Client: How does an antibody grip a surface where greasy side chains sit among charged ones, when covering the first risks stripping water from the second? My target is a Roadblock/LAMTOR2 domain-containing protein from unclassified Acidobacteriota.

Target: MRSVLQEVLDRIPGSLGAAVVGLDGIPVEKVSARPGFSIDLASAEAIGVIKRAVASMRDRPAGDLEELSITGKSGLTVLRALGSDYYLCVVVGPDGIPGRARYEAWRAGLQLQEAIG

Starting Fv: VH: EVQLVESGGALVQPGRSLRLSCAASGFNLIFYTMHWVRQAPGKGLEWVSGIRPGSIIIGYADSVKGRFTISRDNAKNSLYLQVNSLRAEDTALYYCVKRPRVDRLGKMLPGSSGYWGQGTLVTVSS VL: DIVMTQFPLSLPVTPGEPASISCRSSQSLLNSDGFNYLDWYLQKPGQSPQLLIYLASNRASGVPDRFSGSGSGTDFTLKISRVEAEDVGVYYCMQSLKLPTFGQGTRLEIK

This is the structural model for those sequences.
């Protein structure tokens, strides 16, 4: 599992960290690309956003939330569902390429979902 | 199928130590909250210690704090309880317990149900 | 620590009749997420405990619908609408809001 997260960081230039995060906002597994970056804080904030997004999608024809991405001037965060109770959180710096981050998160999500069961 | 197999219980003298093990199969232990719960002969259940997903220790019951240590080995998919400075009152059947996973609405996820092992007996006697 | 107190401690019941077991906590078990962190377990004679009810009111998989849980805050109830012979054993409530603690147990017997 940690090796899958490390591969995500290796495949995304400018990545800062990645984690598998539970509904409590606490990472089960995590990797950071830089000692000063807190994937723990990013994970907690991400779960707060996910909960609001899921609530707003209730009764929509598109089905359950699969992915949410937040792009801003300081970088981007990609959040990908791993079933109903875990999420992949990938954080990338301001020079990151959003399409690459979303693709690599999707690819890693397939492997992580199998490991979670 | 889910299995939890406890081992390491024995008859020992006071002051001795044991290492209790719980081998998990049929699921990845790191994604579940796990507990050790003990039951003295003819008595009720007593929570001993627990560990959250990602190896975050929940804590210890006051009766064992400072003497017992919970740990997990992801490579072996196993939970451990190091039980030191054993006393007569530690005599019990020690259960390994898997908690179910639940979604945001509080519903149990399919295939993630809870499970209790059969327990390993620790007897502390002079 | 949160103290869990069960009533009654011994419960003789005639088969086919209802049964009710109460559990009281020394602190509220209602968390900010809206859930009460209270579980019910049954330990049948000679067996390991099994989960009946989780988060106060949800039946675990495979548990018959004659079992129901209710309550919020500090007062919780497990009800069995029609007791059957297989329901004999000791019932425990447990809180997991803080460091988990169990009630003393309620022994249900057929009279």
């Amino acid at each position: 599992m940690r090796s899958v997260l490390q591969e995500v960081l290796d495949r995304i230039p400018g990545s800062l960290g990645a984690a598998v995060v539970g509904l409590d906002g606490i990472p089960v597994e995590k990797v950071s690309a830089r000692p000063g970056f807190s994937i723990d804080l990013a994970s907690a904030e991400a779960i707060g956003v996910i909960k609001r997004a899921v609530a707003s999608m209730r009764d929509r024809p598109a089905g359950d939330l699969e992915e949410l991405s937040i792009t801003g001037k300081s970088g981007l965060t990609v959040l990908r569902a791993l079933g109903s109770d875990y999420y992949l959180c990938v954080v990338v710096g301001p020079d990151g390429i959003p399409g690459r981050a979303r693709y690599e998160a999707w690819r890693a999500g397939l492997q992580l979902q199998e490991a979670i069961g | 199928e889910v299995q939890l197999v406890e081992s390491g219980g024995a008859l020992v003298q006071p002051g001795r130590s044991l290492r209790l093990s719980c081998a998990a199969s049929g699921f990845n232990l790191i994604f579940y909250t796990m507990h050790w719960v003990r039951q003295a002969p003819g008595k009720g259940l007593e929570w001993v210690s627990g560990i959250r997903p990602g190896s975050i220790i929940i804590g210890y019951a006051d009766s064992v704090k400072g003497r017992f240590t919970i740990s997990r080995d992801n490579a072996k998919n196993s939970l451990y309880l190091q039980v030191n400075s054993l006393r007569a009152e530690d005599t019990a059947l020690y259960y390994c317990v898997k908690r179910p996973r639940v979604d945001r609405l509080g519903k149990m996820l399919p295939g993630s149900s809870g499970y209790w092992g059969q327990g390993t007996l620790v007897t502390v006697s002079s | 620590d949160i103290v869990m107190t069960q009533f009654p401690l011994s419960l003789p019941v005639t088969p086919g009749e209802p049964a009710s077991i109460s559990c009281r906590s020394s602190q509220s078990l209602l968390n900010s997420d809206g859930f009460n962190y209270l579980d019910w377990y049954l330990q049948k004679p000679g067996q390991s405990p099994q989960l009946l009810i989780y988060l106060a009111s949800n039946r675990a998989s495979g548990v018959p619908d004659r079992f129901s849980g209710s309550g919020s805050g500090t007062d919780f109830t497990l009800k069995i609408s029609r007791v059957e012979a297989e329901d004999v054993g000791v019932y425990y409530c447990m809180q997991s809001l803080k460091l988990p603690t169990f009630g003393q147990g309620t022994r249900l017997e057929i009279k």

Consultant: Every structure and binding effect here is a computed prediction, with no laboratory measurement behind it. HC and LC mark the antibody's heavy and light chains, numbered sequentially along each. The starting contacts come from HC loops.

Client: The first step is HC F31A, in CDR-H1. The phenylalanine nestles among target M1, V28, Y86 and I116, and its backbone hydrogen-bonds to Y86.

Consultant: That is expected to hurt badly. No reliable binding arrangement emerges, probably because a methyl group cannot fill the ring's hydrophobic space.

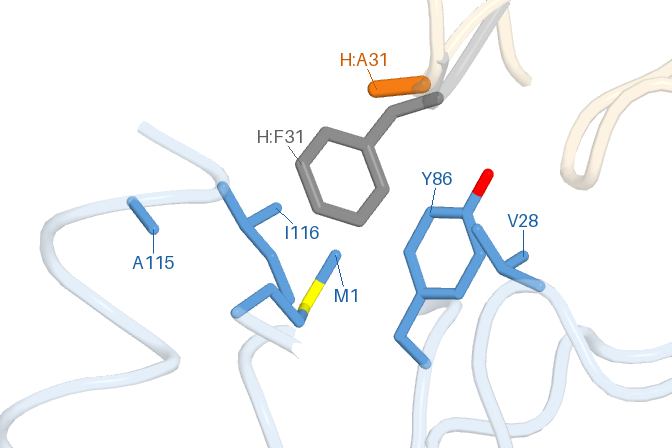
HC F31A overlaid on the parent pose near target M1, V28, Y86 and I116, with the old side chain gray, the new orange and target residues blue. The close-ups each come from a single predicted structure, whose polar contacts are dashed; some don't hold up in repeat predictions, and the text doesn't count them.

Client: What about HC F31P at that same site, with HC R104H in CDR-H3, where arginine rests against target V54?

Consultant: The pair is expected to hurt greatly, and the antibody's placement becomes uncertain. Proline lacks the aromatic ring and constrains the backbone, though either swap could contribute.

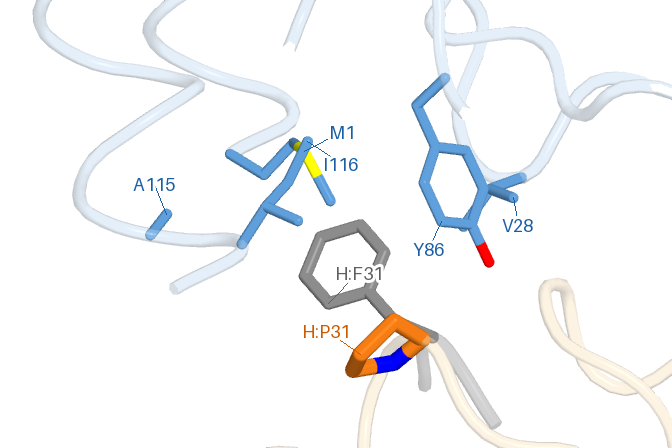
HC F31P overlaid on the parent pose near target M1, V28, Y86 and I116.

Client: And HC G54L with HC L109Q? The CDR-H2 glycine grazes target P27 and V28, while the CDR-H3 leucine lies against target D85.

Consultant: These too should hurt severely. No dependable complex is predicted. Leucine may crowd the glycine's space, but the two effects cannot be separated.

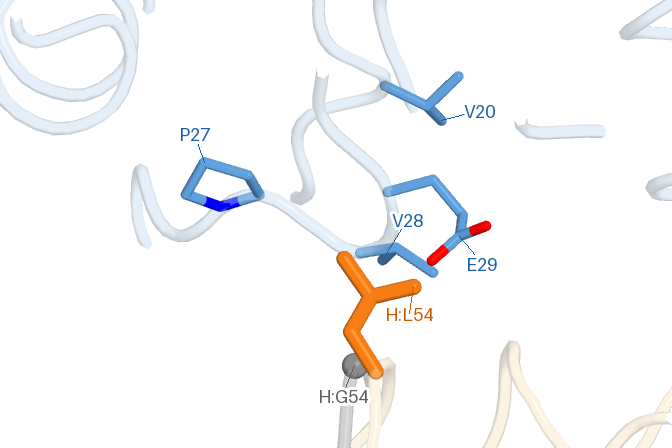
HC G54L overlaid on the parent pose near target P27, V28 and E29.

Client: Suppose HC F31M replaces the ring beside target Y86, and HC R104K the arginine on target V54?

Consultant: A large loss is expected, with no settled docking. These swaps preserve hydrophobicity and charge respectively, so shape may matter at one or both positions.

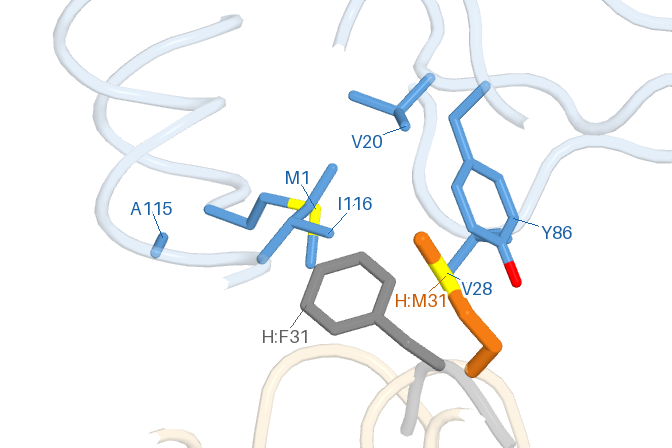
HC F31M with target M1, V28, Y86 and I116.

Client: Next comes HC I56R in CDR-H2, where isoleucine only brushes target I26.

Consultant: It is expected to help, and it joins the parent sequence. Arginine forms a salt bridge with target D24 and lies along I26. Its hydrocarbon stem and charged tip seem to suit these unlike neighbours.

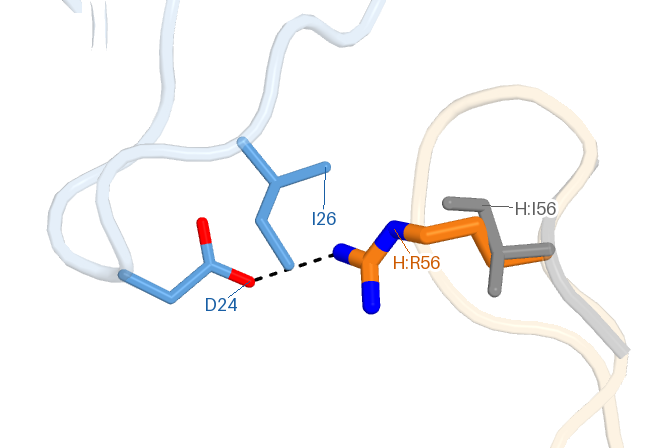
HC I56R with target D24 and I26.

Client: How about HC I30L in CDR-H1, plus HC L109I? The old residues contact target V28 and D85, respectively.

Consultant: Together they are expected to help, so both are carried forward. Each keeps its partner, and the contacts explain neither the gain nor which swap supplies it.

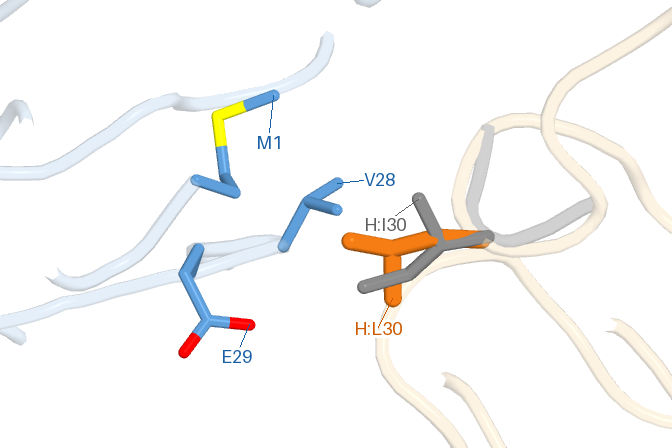
HC I30L with target M1, V28 and E29.

Client: What does HC G54E do, given that the glycine just skims target V28?

Consultant: It is expected to hurt sharply. Glutamate settles against target I26, close to the negative D24, and HC R56 loses its I26 contact. Charge repulsion and competition for room are likely causes.

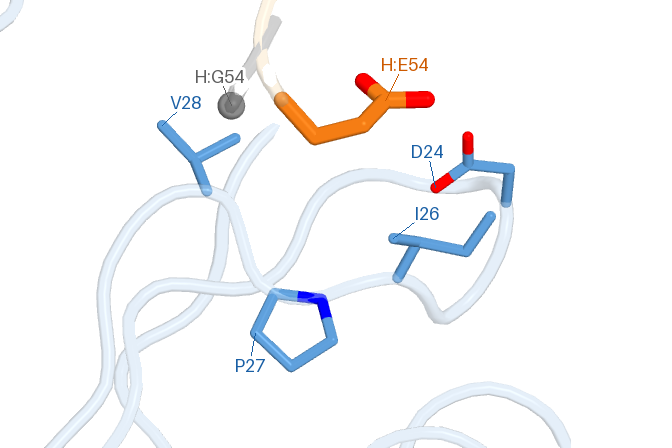
HC G54E with target D24, I26, P27 and V28.

Client: Consider HC L30K with HC D103N. The leucine leans on target V28, and the CDR-H3 aspartate lightly meets target L23 and S84.

Consultant: This step should hurt considerably, and it yields no trustworthy placement. Putting a charge against valine may be costly, although removing the aspartate's charge could also matter.

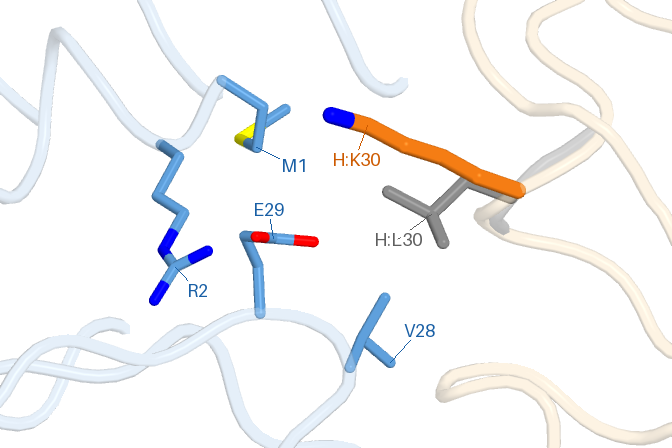
HC L30K overlaid on the parent pose near target M1, R2, V28 and E29.

Client: And HC L105D? That CDR-H3 leucine has no consistent target partner.

Consultant: Predicted binding is about unchanged, so the parent sequence stays. Aspartate gains a salt bridge with target R58, which perhaps only repays the cost of drawing both charges from water.

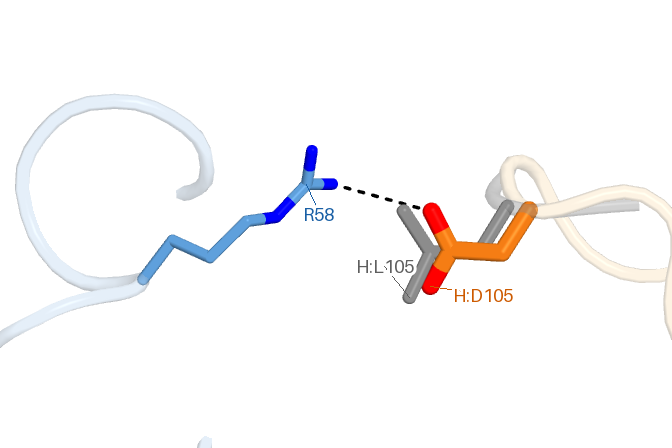
HC L105D with target R58.

Client: What of HC P53V in CDR-H2? The proline makes glancing contact with target V28 and Y86.

Consultant: It is expected to hurt a great deal, even though valine sits more firmly against target V28. The contacts don't explain this; proline may hold the loop in a useful shape.

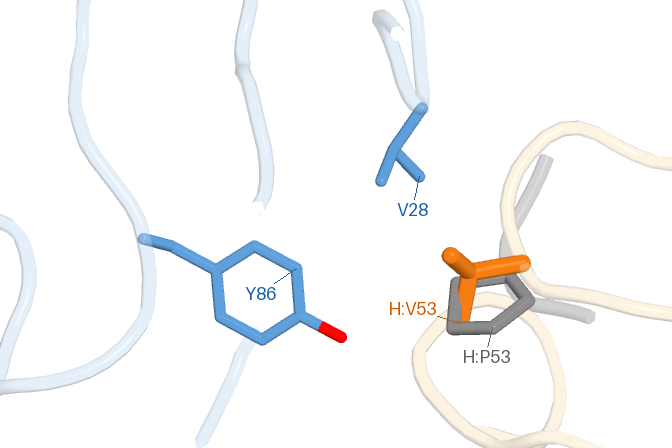
HC P53V with target V28 and Y86.

Client: Now take HC R104Q with HC I109T. In the parent sequence, arginine touches target L23 and V54, and isoleucine touches D85.

Consultant: Little difference is expected, and neither swap is kept. Glutamine contacts target K51 and V54 and hydrogen-bonds to the K51 backbone, while threonine only grazes S84 and D85. HC R101 also gains packing against target D85, and HC L105 against target R58. Gains and losses may cancel.

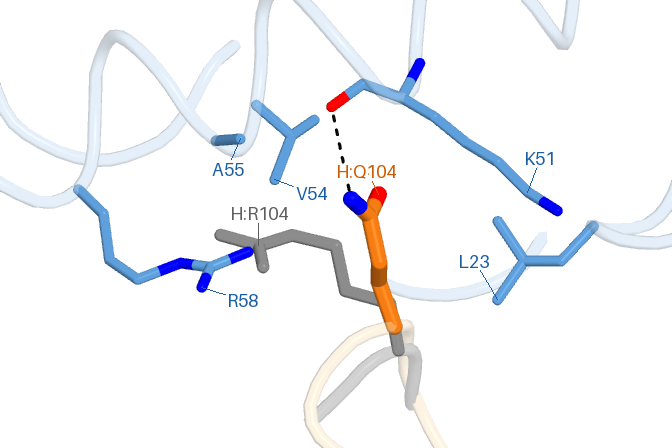
HC R104Q with target L23, K51, V54 and R58.

Client: What if HC R104L alone replaces that arginine beside target L23 and V54?

Consultant: That is expected to help, and it enters the parent sequence. Leucine retains both contacts and adds target K51. The patch plausibly prefers a nonpolar side chain to another positive charge near its lysine.

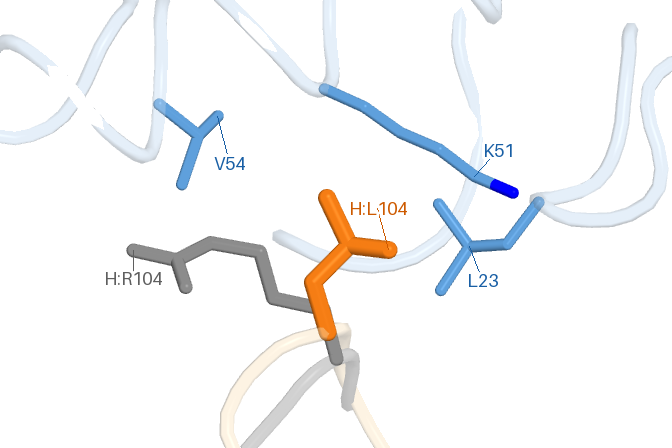
HC R104L with target L23, K51 and V54.

Client: Then HC L105A, where the leucine now faintly touches target R58?

Consultant: It is expected to hurt heavily, leaving the docking unresolved. So faint a contact doesn't account for that. Aspartate is tolerated in the earlier parent sequence, so perhaps the loop needs something larger than alanine, or the neighbouring swap changes its needs.

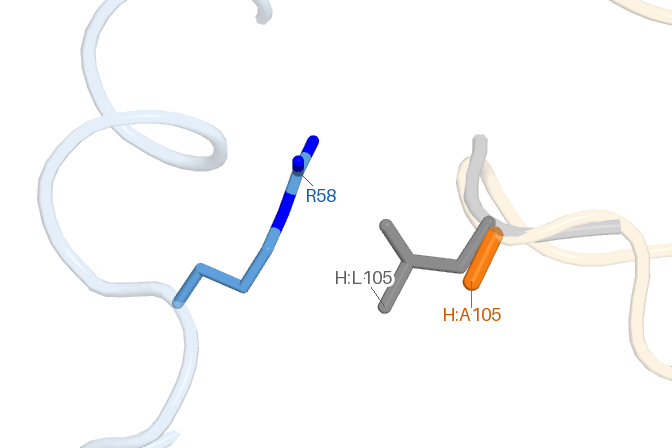
HC L105A overlaid on the parent pose near target R58.

Client: And HC R101F with HC L104K? The CDR-H3 arginine forms a salt bridge with target D85, rests on Y86 and hydrogen-bonds to the G117 backbone. The leucine covers target L23, K51 and V54.

Consultant: The combination should hurt substantially, and no convincing complex appears. Phenylalanine cannot make arginine's polar bonds, and lysine returns positive charge near target K51. Either could be responsible.

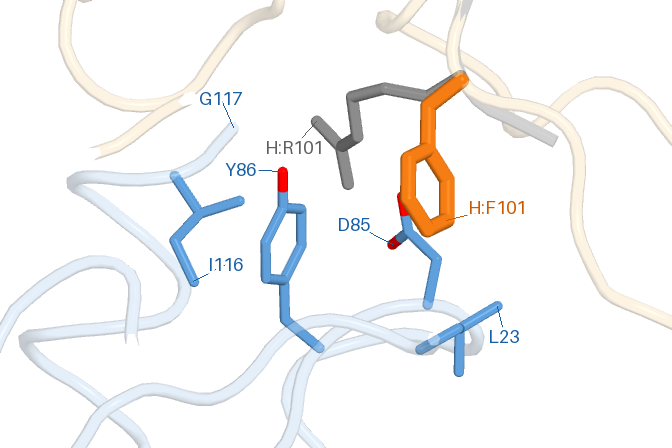
HC R101F overlaid on the parent pose near target D85, Y86 and G117.

Client: Which design comes out best?

Consultant: The one with HC I30L, I56R, R104L and L109I and an unchanged LC, which is predicted to be far better than the start.

Its sequence: VH: EVQLVESGGALVQPGRSLRLSCAASGFNLLFYTMHWVRQAPGKGLEWVSGIRPGSRIIGYADSVKGRFTISRDNAKNSLYLQVNSLRAEDTALYYCVKRPRVDLLGKMIPGSSGYWGQGTLVTVSS VL: DIVMTQFPLSLPVTPGEPASISCRSSQSLLNSDGFNYLDWYLQKPGQSPQLLIYLASNRASGVPDRFSGSGSGTDFTLKISRVEAEDVGVYYCMQSLKLPTFGQGTRLEIK

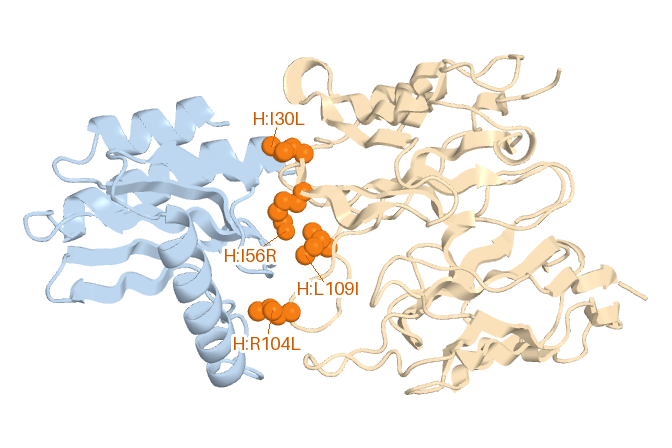
The whole final complex, with the target pale blue, the binder pale orange and side chains that differ from the start as orange spheres.

Client: So what does this target want from a binder?

Consultant: The predictions favor phenylalanine at HC 31 among target M1, V28, Y86 and I116, and leucine at HC 104 against target L23, K51 and V54. HC L30 and I109 are favored as a pair. Arginines at HC 56 and 101 answer target D24 and D85, while HC N28 hydrogen-bonds to the target A115 backbone and HC D103 rests against target S84.

They also favor keeping HC P53 and G54, despite their slight contacts. They argue against losing the HC 31 ring, placing an acid near target D24 or trimming HC 105 to alanine and, less certainly, against lysine at HC 30 or 104.